Interviewer: The target is the UPF0342 protein KKC1_21480 from Clostridia: MLPYDKAYELAKALAQSEEYKNYLQAKEKLERDDKNLKMLQEFKRRQLAIQMAELAGQEVDEEQIEQVERLYEIISLNPVINEFLTAEYRFSRMMADIQNIINEAISAWFELEDKNDYIN

The starting binder is a nanobody, numbered sequentially along its chain: EVQLVESGGGLVQTGGSLRLSCTASGSFFSFLEIGWYRQVPGTQYELVAGILLNGIIEYEDSVKGRFTISRDNAKNTLYLQMNSLKPEDTGMYYCAGLYPGSFSYSWGQGTQVTVSS

A model of the two together, with the target as the first chain:
């Protein structure tokens, strides 16, 4: 049996999952209001900047972190944004769990490097 | 890349308690969705307890009422207080984090918990 047949079955199961459906519903609600969408996009842009600096081994300015923390506090009080972030996380966790299952099955492939160094 | 280090595991008798700690390096701990996972040899990893950024706490059904998760962002540390331990709780306990929108965990090396009869 080819792995690709199982991958198509997995893709279908993911698309039908409660986690994915909840994500789509939350995304639709978020996109109804440009203010909410722009606030979330600004948070994600700043979060990504910090992640990329950390990945590059650069010091991250404490003021940058505090600004992102304050922005998160504001946006998380918004129930539409909060619902989206929660749904996004839960689907991301499902995907990460699946990746971990695959990685464990083929763990010998990764034994030349530190096991915790997987990047997306 | 965040690095996670677990401690606090050990051998304890049924009914005993342990407190696990997970200390993170890196600047972005406050934005990491983070939790405790465990693996009994020969089984899949399972989420034991997790804390979402919005403060929602999730527990695996068999540990509800016995385990308490908490995080201290000032110390970059995640805790798991484990009370009323049972032999079924035996396993390797891992601290694992997930940045929002990422499909890849950052894992610690694990700390062994063994509960004797």
């Amino acid at each position: 049996m080819l792995p690709y047949d199982k991958a198509y079955e997995l893709a279908k199961a993911l698309a039908q999952s409660e986690e994915y459906k909840n994500y789509l519903q939350a995304k639709e609600k978020l996109e109804r209001d440009d203010k909410n969408l722009k606030m979330l996009q600004e948070f994600k842009r700043r979060q990504l900047a910090i992640q990329m600096a950390e990945l590059a081994g650069q010091e991250v300015d404490e003021e940058q972190i505090e600004q992102v923390e304050r922005l998160y506090e504001i946006i998380s009080l918004n129930p539409v944004i909060n619902e989206f972030l929660t749904a996004e996380y839960r689907f991301s966790r499902m995907m990460a769990d699946i990746q971990n299952i695959i990685n464990e099955a083929i763990s010998a492939w990764f034994e030349l490097e530190d096991k915790n160094d997987y990047i997306n | 890349e965040v690095q996670l280090v677990e401690s606090g595991g050990g051998l304890v008798q049924t009914g005993g308690s342990l407190r696990l700690s997970c200390t993170a390096s890196g600047s972005f701990f406050s934005f990491l969705e983070i939790g405790w996972y465990r693996q009994v040899p020969g089984t899949q990893y399972e989420l034991v307890a997790g804390i979402l950024l919005n403060g929602i706490i999730e527990y695996e059904d068999s540990v509800k009422g016995r385990f308490t998760i908490s995080r201290d962002n000032a110390k970059n540390t995640l805790y798991l207080q484990m009370n009323s331990l049972k032999p079924e709780d035996t396993g390797m306990y891992y601290c694992a984090g997930l940045y929002p929108g990422s499909f890849s965990y950052s894992w610690g090396q694990g700390t062994q918990v063994t509960v004797s009869s």

Designer: All structures and binding outcomes here are computed predictions, not measurements.

Interviewer: Does swapping in F103Y and Y105W reduce the nanobody's binding?

Designer: Yes, predicted binding falls sharply. The binder's Phe103 originally rests on target Ser92 and Met95, while its Tyr105 lies against target Ala96 and hydrogen-bonds to Asp97. The variant has no reliable pose, so its contacts are unknown. The starting design remains the running best.

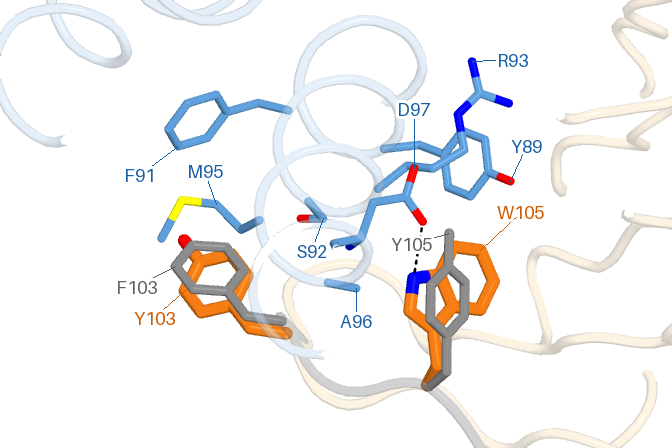
F103Y and Y105W (old side chains gray, new orange) beside target Ser92, Met95, Ala96 and Asp97 (blue). Only one of the repeated predictions is pictured each time, with dashes for its possible hydrogen bonds; the description keeps to bonds found in a majority of the models.

Interviewer: Do S27G, L52F and L53E hurt binding?

Designer: Yes, they are predicted to hurt badly. Beforehand, the binder's Ser27 backbone bonds to target Glu54, its Leu52 meets target Thr86 and Tyr89, and its Leu53 meets target Tyr72. Extra bulk and charge may suit the leucines' uncharged patch poorly, but the variant cannot be placed with confidence.

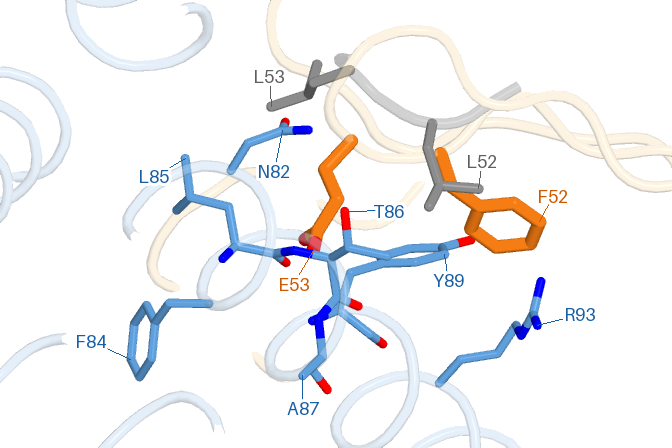
L53E and L52F, laid onto the earlier pose, near target Leu85, Thr86 and Tyr89.

Interviewer: If we introduce F28L and Y99W, should we expect improvement?

Designer: Yes, improvement is expected, and this becomes the running best. In the binder's first loop, CDR1, Phe28 contacts target Ile50 and Gln51, whereas leucine contacts Gln47 and Ile50. Binder residue 99 meets target Gln51 either way. The binder's Phe31 also gains target Tyr72, while its Ser30 loses a hydrogen bond to target Glu69. The smaller leucine may help the loop settle, though the swaps are not separated.

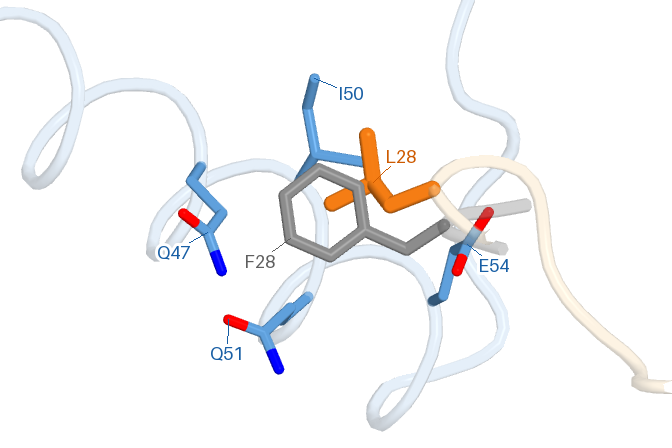
F28L beside target Gln47, Ile50 and Gln51.

Interviewer: Do G26Y, G101S and F103S reduce binding?

Designer: Yes, modelled binding declines. The binder's Phe103 covers target Phe91, Ser92 and Met95, but serine only grazes Met95 and Ala96. Binder Ser101 adds a hydrogen bond to target Gln51, binder Tyr45 loses one to target Glu104, and the new Tyr26 hardly engages. Lost hydrophobic packing plausibly contributes to the decline.

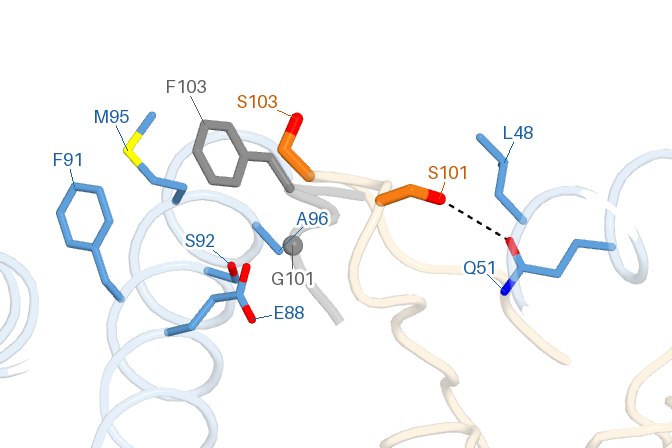
F103S and G101S near target Gln51, Phe91, Ser92 and Met95.

Interviewer: Do E33M, L53P and P100A hurt binding?

Designer: No, they help predicted binding greatly, and all three join the running best. At binder position 33, methionine keeps glutamate's contact with target Tyr89 and adds Arg93. Binder Pro53 trades leucine's contacts with target Tyr72 and Leu85 for Tyr89. Binder Ala100 nestles against target Glu88 and Tyr89, where proline made little contact.

The backbones of binder Phe31 and Gly101 also gain hydrogen bonds to target Tyr89 and Ser92, respectively, although some packing elsewhere is lost. Together, the swaps seem to give that tyrosine's ring a snug, nonpolar surround.

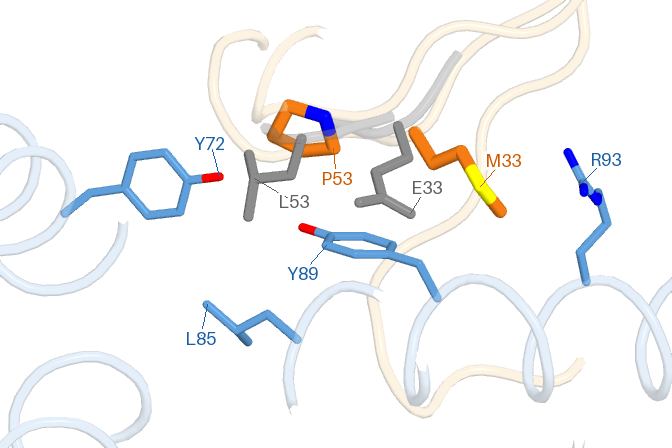
L53P and E33M beside target Tyr72, Leu85, Tyr89 and Arg93.

Interviewer: Should we expect G26E and I56L to improve the binder?

Designer: No, expect no meaningful change, so the running best stands. Either side chain at binder position 56 touches target Thr86. Binder Glu26 brings a like charge near target Glu54, and binder Ser27 loses its backbone bond there and its packing with target Ile65. New packing between binder Tyr37 and target Asp97 may compensate.

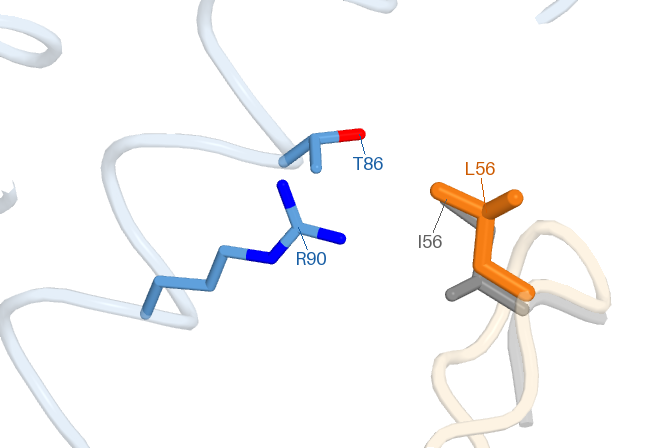
I56L beside target Thr86 and Arg90.

Interviewer: Do L52I and P53L reduce binding?

Designer: Yes, they lower predicted binding. In CDR2, binder Ile52 keeps target Tyr89 but loses Thr86, and binder Leu53 leaves target Tyr89 for Tyr72 and Leu85. Some packing returns elsewhere, yet the result suggests that leucine followed by proline fits this patch better.

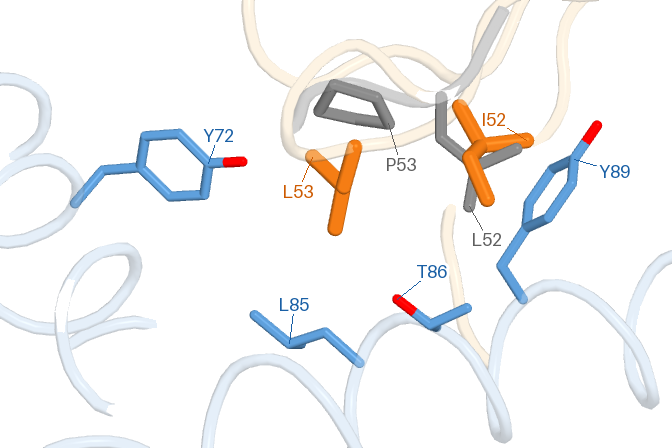
P53L and L52I near target Tyr72, Leu85, Thr86 and Tyr89.

Interviewer: Do G26S and P53H hurt binding?

Designer: Yes, computed binding suffers. Binder Ser26 hydrogen-bonds to target Glu54, which glycine only brushed, and binder His53 keeps target Tyr89 while adding Tyr72 and Leu85. These gains do not explain the decline. Proline's restraint on the loop backbone may matter more than added contact.

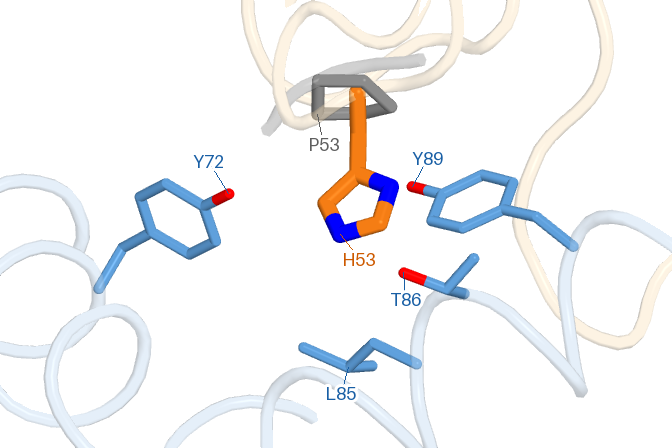
P53H beside target Tyr72, Leu85 and Tyr89.

Interviewer: With L28F and S102R, should we expect improvement?

Designer: No, expect a decline. Binder Phe28 keeps target Ile50 but loses Gln51, and binder Arg102, like the serine before it, scarcely reaches the target. Binder Ser27 and Phe31 lose target Ile65 and Tyr72, respectively, although binder Ser30 regains its bond to target Glu69. The larger ring may shift CDR1 unfavorably.

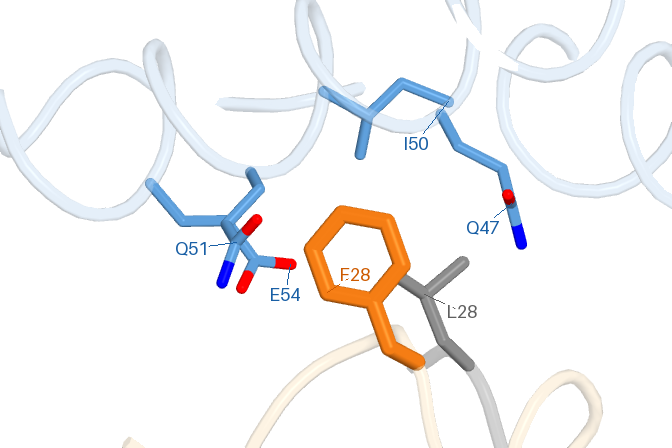
L28F near target Ile50 and Gln51.

Interviewer: Do F31V, M33V and N54H reduce binding?

Designer: Yes, binding is predicted to weaken. Binder Val31 retains target Phe43 and Tyr72 but gives up Val68, Glu69 and the backbone bond to Tyr89. Binder Val33 loses target Arg93. At binder position 54, histidine bonds to target Tyr72 and Thr86 and adds packing, but lacks asparagine's bond to Asn82. The valines may be too short to fill their sites.

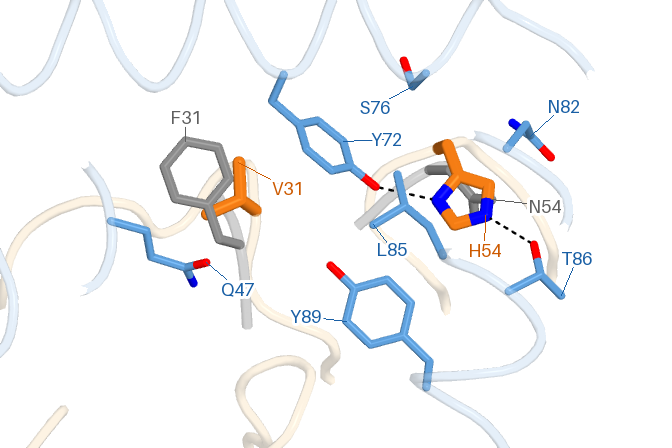
F31V and N54H near target Tyr72, Asn82, Thr86 and Tyr89.

Interviewer: Do M33K, L52M and I56K hurt binding?

Designer: Yes, severely, by prediction. Binder Lys33 still meets target Tyr89, but puts a positive charge beside target Arg93, against which methionine packed. Binder Met52 preserves leucine's contacts, while binder Lys56 nearly loses target Thr86. Charge repulsion is a likely contributor, though this trial does not isolate it.

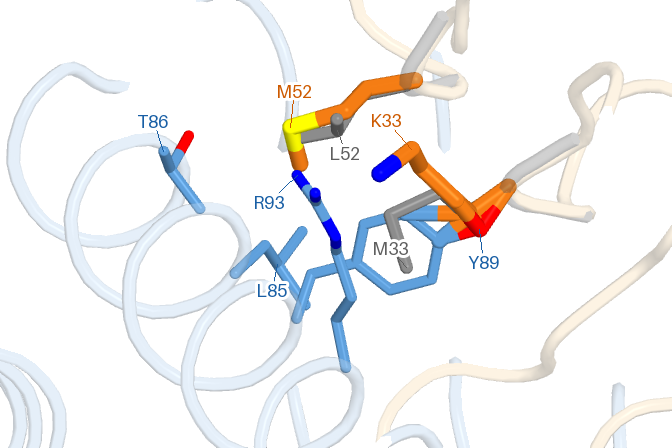
L52M and M33K beside target Thr86, Tyr89 and Arg93.

Interviewer: If we introduce M33Y, N54Q and L98Y, should the binder improve?

Designer: No, expect a steep decline. Binder Tyr33 loses target Arg93. Binder Gln54 keeps the bonds to target Asn82 and Thr86, but not the backbone bond to Tyr72. Binder Tyr98 gains target Tyr89 at the expense of Ala96, and binder Tyr37 loses its hydrogen bond to target Asp97. All three larger side chains touch target Tyr89, so crowding is possible.

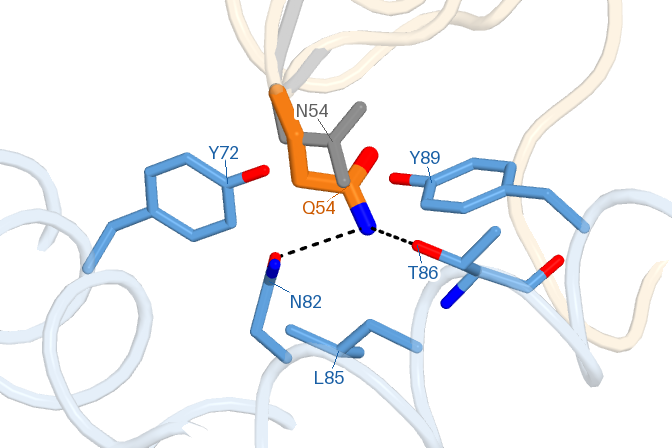
N54Q near target Tyr72, Asn82, Thr86 and Tyr89.

Interviewer: Do G26N, L52H and P53D reduce binding?

Designer: Yes, predicted binding drops drastically. In the running best, Gly26 is peripheral, while Leu52 and Pro53 both lean on target Tyr89. Polar replacements may suit that ring poorly, but no dependable pose emerges to show their contacts.

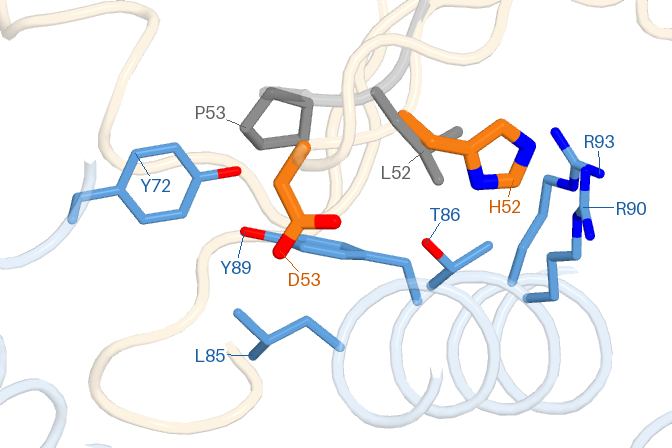
P53D and L52H, laid onto the earlier pose, near target Thr86 and Tyr89.

Interviewer: Do L98F, A100L and G101F hurt binding?

Designer: Yes, the modelled loss is large. In CDR3, binder Phe98 loses target Ala96, while binder Leu100 adds target Phe43 and Leu85. Binder Phe101 reaches target Leu40, Lys44 and Glu88 but lacks glycine's backbone bond to Ser92. Bulk may keep this loop from lying close to the helix.

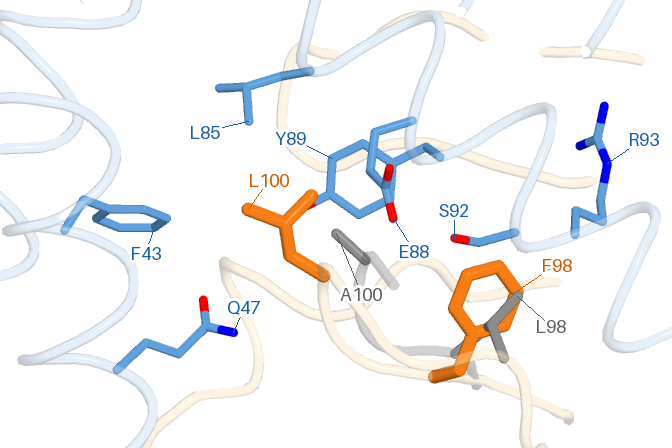
A100L and L98F near target Phe43, Glu88, Tyr89 and Ser92.

Interviewer: Should we expect improvement from L28I and S30N?

Designer: No, expect much weaker binding. Binder Ile28 keeps target Ile50 but loses Gln51. Binder Asn30 hydrogen-bonds to target Glu69, which serine only skimmed. Such modest contact changes do not explain so large a drop.

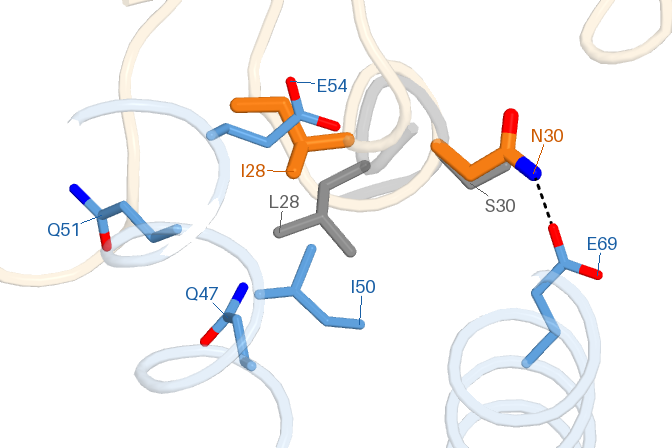
L28I and S30N beside target Ile50, Gln51 and Glu69.

Interviewer: Do L28Y, F31V and W99L reduce binding?

Designer: Yes, they greatly reduce computed binding. Binder Tyr28 adds hydrogen bonds to the backbone of target Ile50 and Gln51, and binder Leu99 packs against target Gln51, which tryptophan only grazes in the running best. However, binder Val31 again loses target Val68 and Glu69. The new bonds may not repay the lost aromatic packing, though any of the swaps could contribute.

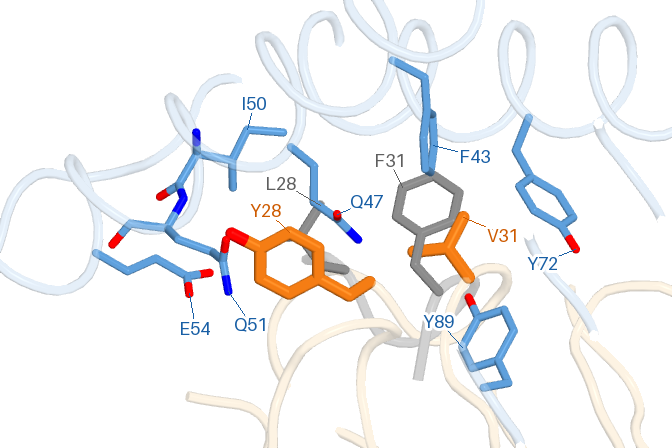
F31V and L28Y near target Phe43, Ile50, Gln51 and Tyr72.

Interviewer: Which design is best overall?

Designer: The one carrying F28L, E33M, L53P, Y99W and P100A, which has a confidently modelled interface and is predicted to bind far better than the start: EVQLVESGGGLVQTGGSLRLSCTASGSLFSFLMIGWYRQVPGTQYELVAGILPNGIIEYEDSVKGRFTISRDNAKNTLYLQMNSLKPEDTGMYYCAGLWAGSFSYSWGQGTQVTVSS

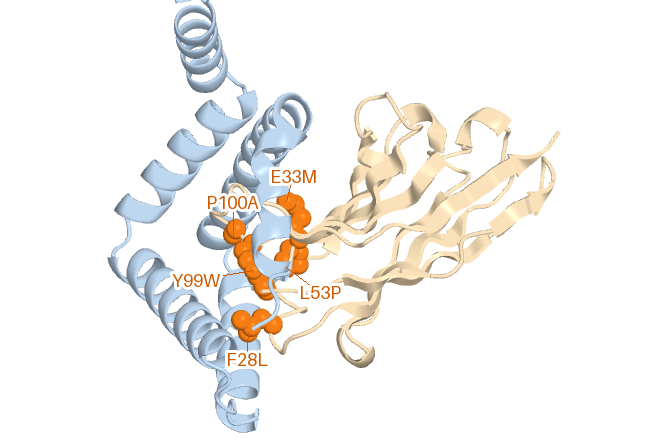
The final complex, with the target pale blue, the binder pale orange and side chains that differ from the start as orange spheres.

Interviewer: What does this target want from a binder?

Designer: The predictions favor nonpolar packing around target Tyr89, supplied by binder Met33, Leu52, Pro53 and a small Ala100. They also favor leucine at binder position 28 against target Ile50 and Gln51, and phenylalanine at binder positions 31 and 103. The first ring spans target Phe43, Val68, Glu69 and Tyr72, and the second covers Ser92 and Met95.

Polar contacts complete the modelled interface. Binder Asn54 bonds to target Tyr72, Asn82 and Thr86, the binder's Gly101 backbone to target Ser92, and binder Tyr37 and Tyr105 to target Asp97. Binder Glu58, never varied, forms salt bridges with target Arg90 and Arg93.

Because the swaps come in groups, each single preference is an inference. Still, the predictions argue against positive charge beside target Arg93, polar residues at binder positions 52 and 53, shrinking either phenylalanine, and enlarging binder positions 98, 100 and 101 together. They favor preserving the overall fit, since several variants gain hydrogen bonds and still fare worse.